Engineer: The site on our target, the sulfurtransferase-like selenium metabolism protein YedF from Marinilabiliaceae, mixes acidic and basic side chains with exposed backbone and a few nonpolar patches. How does a helical minibinder compete with water for a surface like that?

The target sequence is: MHTVDTKGHLCPEPLIMARNAMKEVKEGEKMLVISDNETSYQNLMSFLSDLGANPVADQKEGQYFIEITKPAETSSGKEGNPEAYCNIPHNMPEDSNYVVVARGANMGEGDEELGSLLIRGYFNALKGMDNLPTHIIMYNGGVKLALKDTDTSESLAELEDKGVSIIVCGTCIDYYQIKEKVSVGRISNMYQIATKLAEAGHVVYL

The starting binder is: MSEEEELIEEAAEAYARVRRAEHSPFSPDELRQMLKTLRQQLRELDDYHSPQARRIRRMLRRAIRMVVRMLR

Modelled complex:
């Protein structure tokens, strides 16, 4: 088994050493990467995982032993950027992984004019919050919120600018014949929408 | 290299640029270009569902918010 000893080295050197050693083994072969500190260990785990090497770690007597498998050829020429990993937060929580669903152009069920006022107010308030959703997903009548020249589309664009992914149901856009009027977000299909809903840590239905 | 792996690598590089921007002055125009790149990368990765893609998207969202704050 090919072994890479990174003890005593500082970021990005351990990652560079592992990357270079991986070039010398065949697809499917196992390697061992040794680290002597938690910071290098965390950086190596993130880097190697992103390269597709499926790292598995064992900790013994203050040292970290990371076993990897050389990934398929499509990844064997991938270099990665070791420097990008040197300052990655190691214990980033998944605490902001929620999704907002707009099932219609109104918030809730009831009076249409009131519901329309409420959903505009919701998006406006959301722009000022620190804990933003990863996605705002619109289907059925909710796709109308993304139409050109609406107050809601302006708020959605500001949210998109802040890193919120705005998703618009393509089947619904086709049904309403409004594809040319959609001004914000990305048109998607029900498979992707279902997948995002299944992956969400929490779902907020408006 | 797969399309997903290429996109992840590019996003990690973009994230590194944002981290350097915290320690070095960038012009408003440079920051706006960084935002454009980050937003496009987030869009490209949104339909990939591997654990790696989900992690890199979290990094991209954080980077976008950091650059938005720098522009204020």
């Amino acid at each position: 088994m090919h072994t890479v000893d990174t003890k005593g080295h500082l970021c990005p050197e351990p990652l560079i050493m592992a990357r270079n050693a991986m070039k010398e083994v065949k697809e499917g072969e196992k390697m061992l990467v040794i680290s002597d500190n938690e910071t290098s260990y965390q950086n190596l785990m993130s880097f190697l995982s992103d390269l597709g090497a499926n790292p598995v770690a064992d900790q013994k007597e203050g040292q970290y032993f990371i076993e990897i498998t050389k990934p398929a050829e499509t990844s064997s020429g991938k270099e990665g950027n070791p420097e990008a990993y040197c300052n990655i937060p190691h214990n980033m929580p998944e605490d902001s992984n929620y999704v907002v669903v707009a099932r219609g152009a109104n918030m809730g069920e009831g009076d249409e004019e009131l519901g329309s006022l409420l959903i505009r107010g919701y998006f406006n308030a959301l722009k000022g919050m620190d804990n933003l959703p990863t996605h705002i997903i619109m289907y059925n009548g909710g796709v109308k919120l993304a139409l050109k020249d609406t107050d809601t589309s302006e708020s959605l664009a500001e949210l998109e600018d802040k890193g919120v992914s705005i998703i618009v149901c393509g089947t619904c856009i086709d049904y309403y014949q409004i594809k040319e009027k959609v001004s914000v977000g990305r048109i998607s299909n029900m498979y992707q929408i279902a997948t995002k809903l299944a992956e969400a840590g929490h779902v907020v239905y408006l | 290299m797969s399309e997903e792996e290429e996109l992840i690598e590019e996003a990690a590089e973009a994230y590194a640029r944002v981290r350097r921007a915290e320690h070095s002055p960038f012009s408003p125009d440079e920051l706006r270009q960084m935002l454009k790149t980050l937003r496009q990368q987030l869009r490209e990765l949104d339909d990939y569902h591997s654990p790696q893609a989900r992690r890199i998207r979290r990094m991209l969202r954080r980077a976008i918010r950091m650059v938005v704050r720098m522009l204020r």

Analyst: It has to replace the hydrogen bonds it takes from water, pair up charges and cover nonpolar surface where it can. All structures here are computer models, and every binding effect is predicted from them rather than measured. Each trial is compared with the current lead, initially the starting binder.

Engineer: What does R39Y, in binder helix 2, do?

Analyst: It is predicted to impair binding severely. Binder R39 lies against target D161, forming a salt bridge and a hydrogen bond to its backbone. With tyrosine, no reliable bound arrangement emerges. Losing the charge or adding a rigid ring could be responsible.

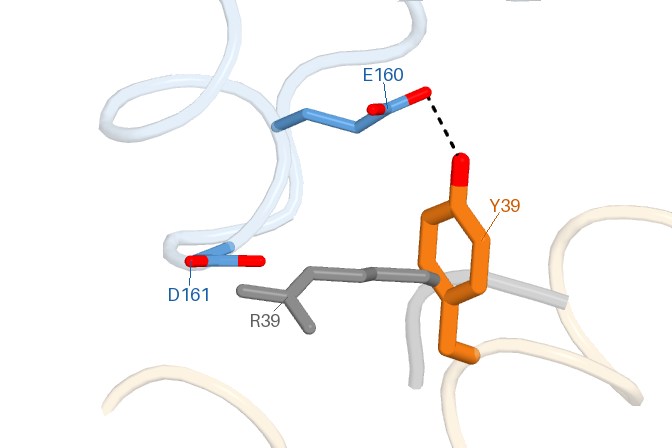
Close-up of R39Y near target E160 and D161, with the old side chain gray, the new one orange and target residues blue. These views use one predicted model apiece and draw its polar contacts as dashes; the text counts only contacts that most of the models share.

Engineer: And R58W, in helix 3?

Analyst: That outperforms the start in silico and becomes the current lead. The arginine forms a salt bridge with target E94, whereas the tryptophan rests against target M92, P93 and E94. The binder shifts, and its R54 takes up the E94 salt bridge and a backbone hydrogen bond to target D95. The broad indole probably suits the nonpolar methionine and proline, while a neighbor preserves the charge pairing.

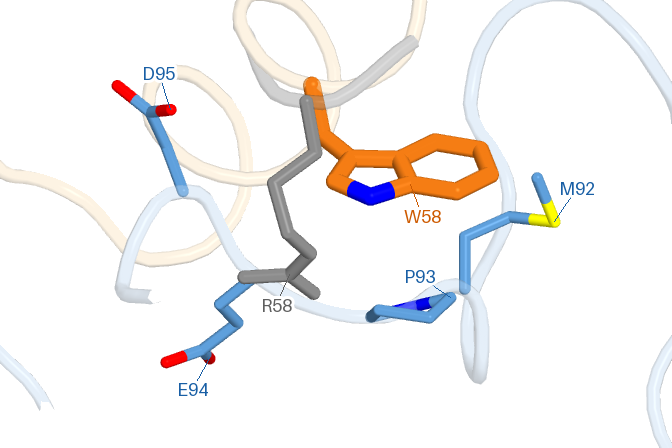
R58W with target M92, P93, E94 and D95.

Engineer: How does R20I/R43L compare?

Analyst: The predicted effect is negative, so the pair is dropped. In binder helix 1, position 20 goes from no stable contact to touching target I16. In helix 2, L43 rests on target R186 but cannot keep the arginine's salt bridge to target E160. That loss is a plausible cause, although neither mutation is tested alone.

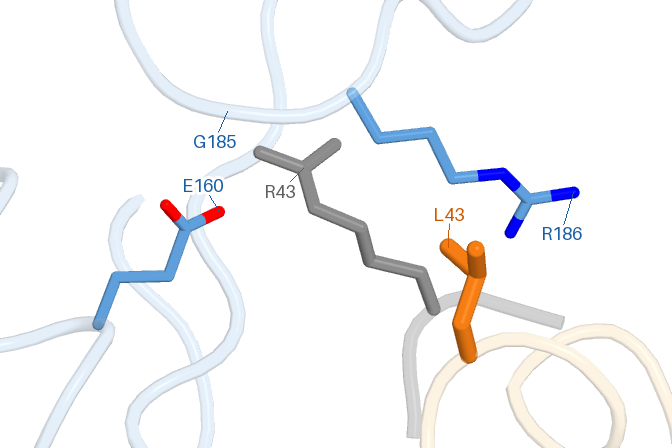
R43L with target E160, G185 and R186.

Engineer: What about R19M/R61S?

Analyst: It underperforms badly in silico, with no dependable placement of the binder. Binder R19, in helix 1, has no lasting contact in the current lead. Binder R61, in helix 3, hydrogen-bonds to target S165 and the backbone of T134 and G163, and pairs with target D95. Serine is too short to span those partners, which makes R61S the likelier cause.

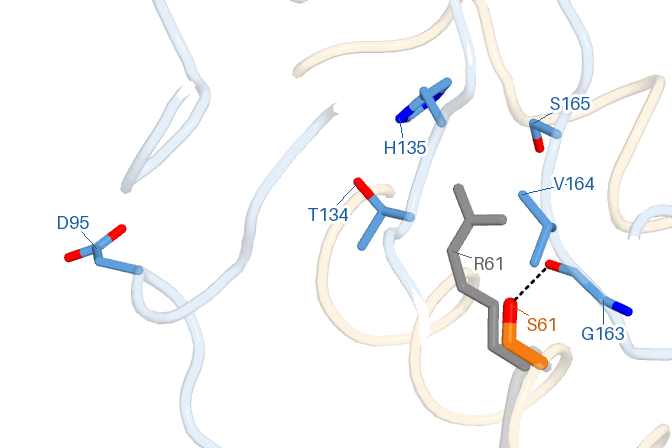
R61S with target D95, T134, H135, G163 and S165.

Engineer: What happens with P51L/I64V, both in helix 3?

Analyst: The design is predicted to bind much more weakly. Binder P51 only grazes target E94, and leucine finds no stable partner. Binder V64 still meets target K162 and G163, as isoleucine does. However, the binder moves, separating its L42 from target G163 and its R54 from target E94. Either the altered start of the helix or the smaller side chain at 64 might disturb the fit.

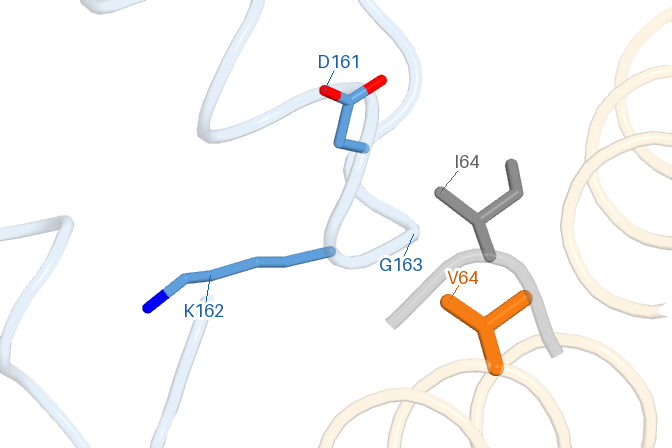
I64V with target D161, K162 and G163.

Engineer: And R57T/M59A, in the same helix?

Analyst: This pair is predicted to improve binding and joins R58W in the current lead. Binder R57 gives up a salt bridge to target D95, binder M59 gives up contact with target P89, and neither replacement engages the target steadily. Binder W58 now reaches P89, while binder D46 settles against target H135 and binder D47 gains a backbone hydrogen bond to target Q192. The salt bridges from binder D46 to target K196 and binder R54 to target E94 disappear. Trimming the neighbors may let the tryptophan sit better, but neither mutation can take the credit alone.

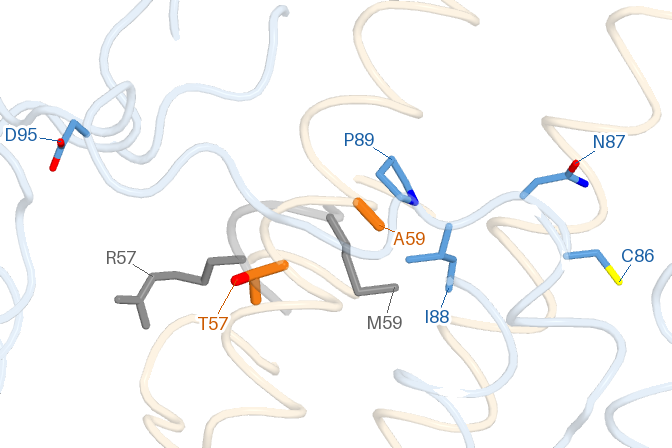
R57T/M59A with target N87, I88, P89 and D95.

Engineer: How does R61Y fare?

Analyst: It is predicted to be deleterious. In the current lead, binder R61 hydrogen-bonds to target H135 and S165 as well as the backbone of T134 and G163. Tyrosine lies against T134 and G163 and bonds to the backbone of target L132 instead. Some contacts form elsewhere and others break, but a hydroxyl apparently cannot replace a guanidinium group that donates in several directions.

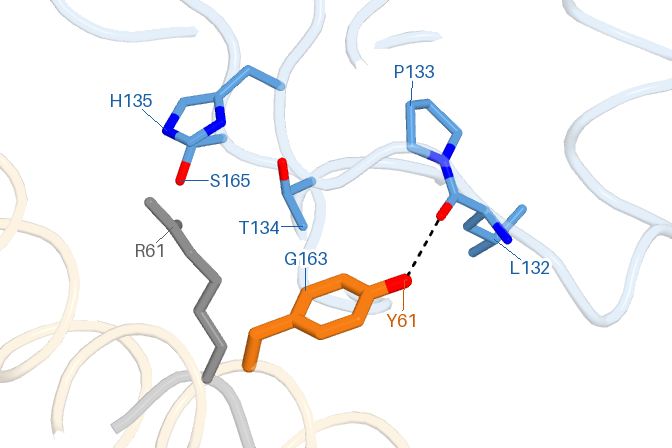
R61Y with target L132, T134, H135, G163 and S165.

Engineer: What is the outcome for R61A/R65E?

Analyst: The predicted effect is strongly negative. Binder A61 loses the arginine's hydrogen bonds and merely brushes target K162 and G163. Further along helix 3, E65 hardly reaches target L132 and K162, where R65 rests. The binder shifts, and target K196 swaps its salt bridge from binder D47 to D46. The missing bonds at 61 probably matter, though the charge reversal could contribute.

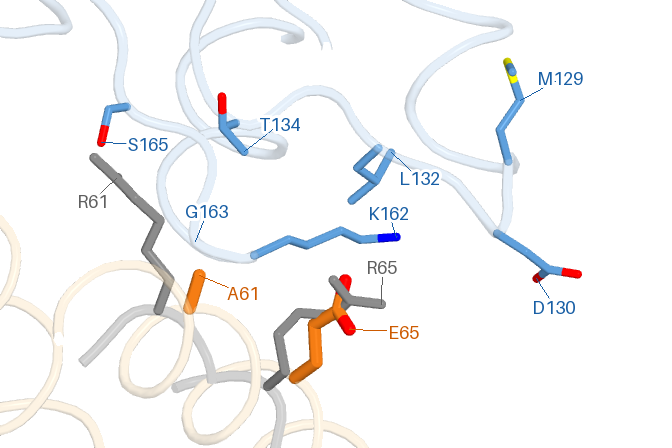
R61A/R65E with target L132, T134, K162, G163 and S165.

Engineer: And V68Y, toward the end of helix 3?

Analyst: It is predicted to be neutral, so valine stays. Binder V68 skims target D161, while tyrosine lies against target K162. A ring can cover a lysine's hydrocarbon stem, but this contact may be too exposed to add much.

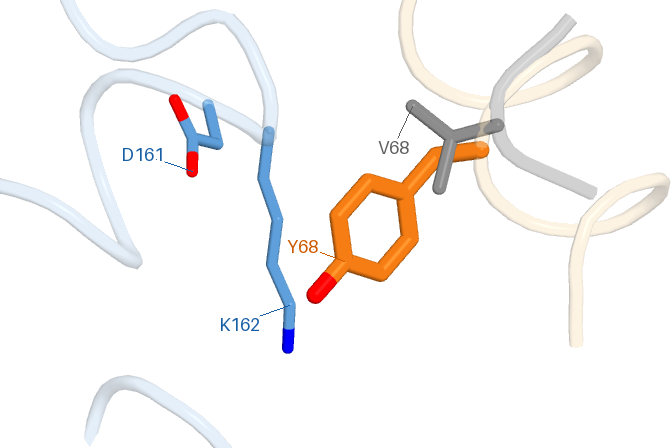
V68Y with target D161 and K162.

Engineer: What does R65Q do?

Analyst: It performs about as well as the current lead in silico and is not adopted. Glutamine makes only glancing contact with target L132 and K162, so the arginine's closer fit seems dispensable. That points toward R61A in the earlier pair, although glutamine does not test a negative charge.

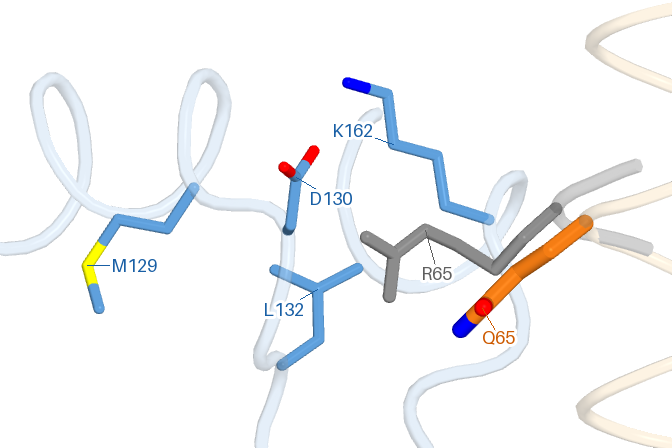
R65Q with target M129, D130, L132 and K162.

Engineer: How about R39Y/D46E, both in helix 2?

Analyst: Together they are predicted to be highly deleterious, and no credible complex forms. In the current lead, binder R39 holds the backbone of target D161. Binder D46 hydrogen-bonds to target H135 and S165, pairs with R186 and makes a backbone hydrogen bond to K196. A longer acid might fit poorly there, but R39Y alone has the same effect on the starting binder, so D46E cannot be judged.

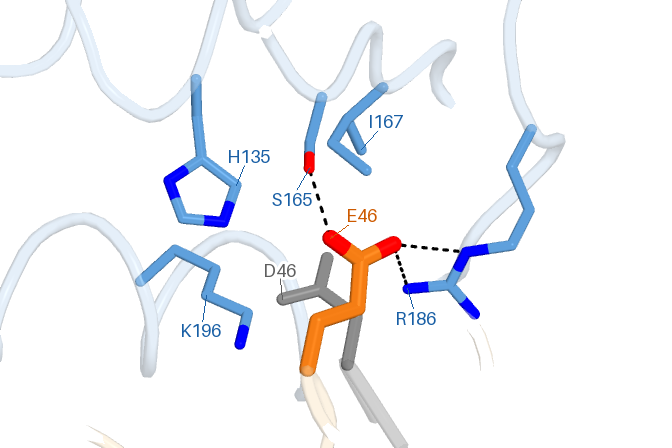
D46E with target H135, S165, I167, R186 and K196.

Engineer: And H49N/R62M?

Analyst: The predicted effect is negligible, and the current lead stands. Binder H49, in the loop between helices 2 and 3, hydrogen-bonds to target Q192 and E199 and touches T195. Asparagine keeps only the T195 contact. Position 62, in helix 3, has no stable partner either way. Binder R54 gains a salt bridge to target E199, which may offset the loss.

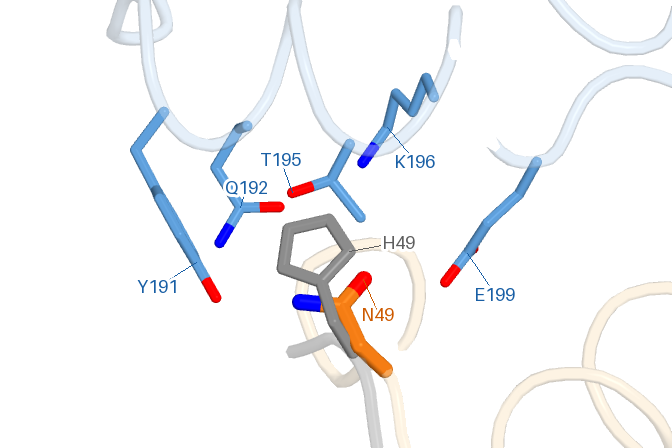
H49N with target Q192, T195, K196 and E199.

Engineer: What does R61L give?

Analyst: A design predicted to bind far more weakly. Leucine touches target T134 and G163 but offers no side-chain hydrogen bonds. The binder shifts, and despite new contacts elsewhere, its L42 leaves target G163 and its D47 loses bonds to target Q192 and K196. Because this mutation stands alone, it suggests that nonpolar bulk cannot satisfy this polar spot. Tyrosine's remaining hydrogen bond may explain its milder penalty.

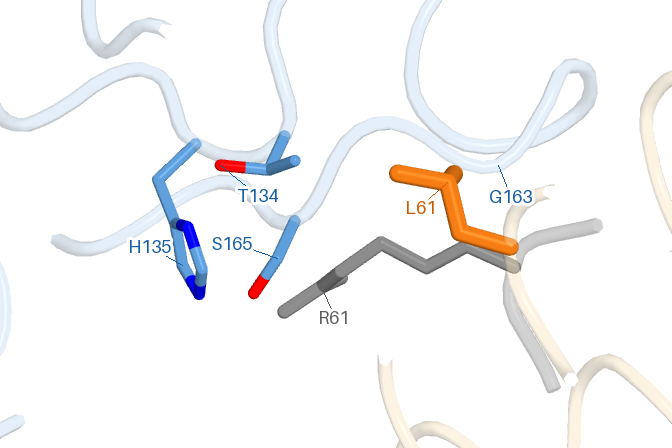
R61L with target T134, H135, G163 and S165.

Engineer: And A59G, in helix 3?

Analyst: Predicted binding is essentially unchanged, and alanine stays. Binder A59 has no steady contact, and glycine just skirts target P89. The methyl group seems to contribute little to this interface.

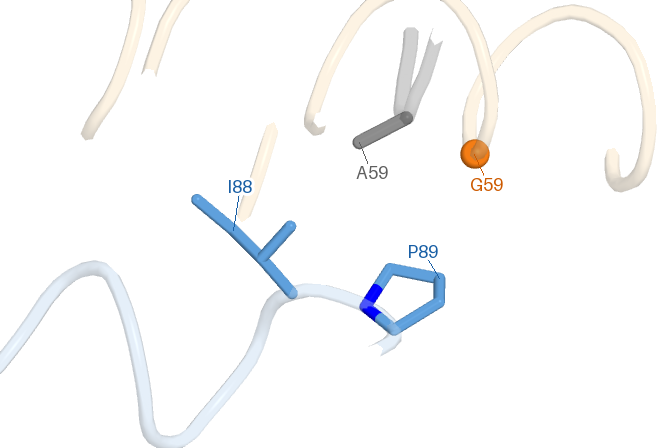
A59G with target I88 and P89.

Engineer: How does E5K/R61I do?

Analyst: It underperforms in silico by a wide margin. Binder K5, in helix 1, forms a salt bridge with target D50, where the glutamate has no regular partner. Binder I61 keeps only the contact with target T134. The binder moves, gaining some contacts but parting its D47 from target K196 and its R65 from target K162. As with leucine, the lost hydrogen bonds are the likely problem.

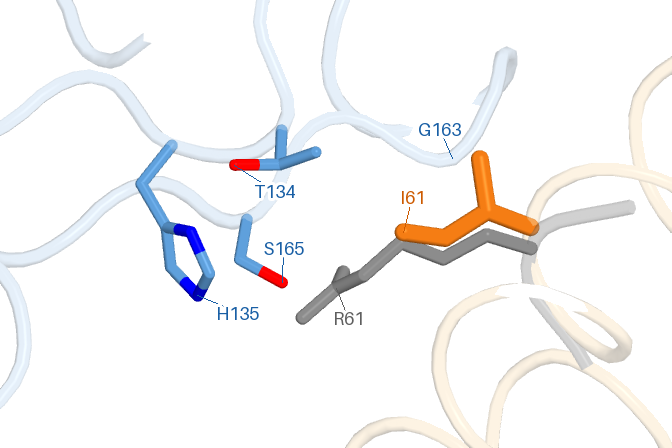
R61I with target T134, H135, G163 and S165.

Engineer: What about R19M/Q52H?

Analyst: That pair is predicted to be neutral and is not kept. Binder position 19 stays without a stable partner. Early in helix 3, H52 touches and hydrogen-bonds to target Y85, where glutamine has no lasting contact. The contacts do not explain why this brings no gain. The apparent tolerance of R19M also supports R61S as the cause in their shared trial.

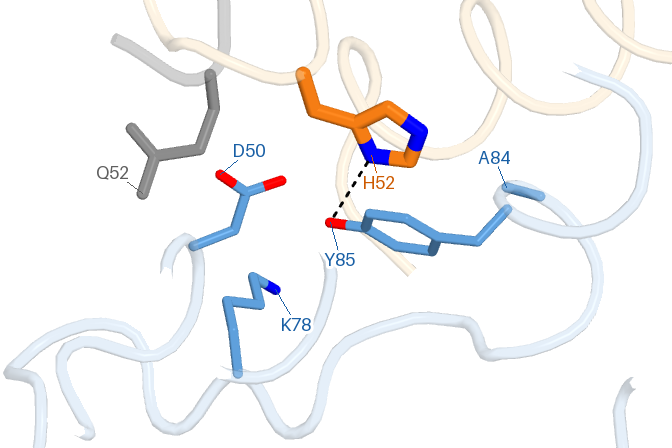
Q52H with target D50, K78, A84 and Y85.

Engineer: Which design comes out best overall?

Analyst: The one carrying R57T/R58W/M59A. It is predicted to bind much more tightly than the start, and its modelled interface is confident.

Its sequence is: MSEEEELIEEAAEAYARVRRAEHSPFSPDELRQMLKTLRQQLRELDDYHSPQARRITWALRRAIRMVVRMLR

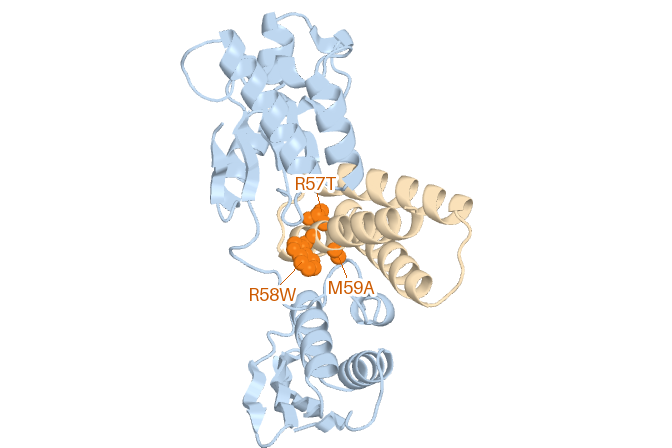
The final complex, with the target pale blue, the binder pale orange and side chains that differ from the start as orange spheres.

Engineer: So what does this target want from a binder?

Analyst: The predictions favor a polar core with an aromatic contact beside it, supplied mainly by helices 2 and 3. Binder position 61 needs arginine's reach and hydrogen-bond donors for target T134, H135, G163 and S165, and every design replacing it fares worse. Arginine is also preferred over tyrosine at binder 39, facing target D161. At binder 58, tryptophan suits target P89, M92 and P93, especially with the smaller T57 and A59 flanking it.

Other binder positions look worth preserving, though their individual contributions are untested. R43 pairs with target E160, the acids D46 and D47 face target R186 and K196, and L42 and I64 cover target G163. Binder positions 19, 49, 52, 62, 65 and 68 appear more forgiving.

The predictions argue against trading the central arginines for short, aliphatic or aromatic side chains, and against combining leucine at binder 51 with valine at 64. Extra contacts at the rim bring no clear predicted gain, so the central hydrogen bonds and the tryptophan's fit come first.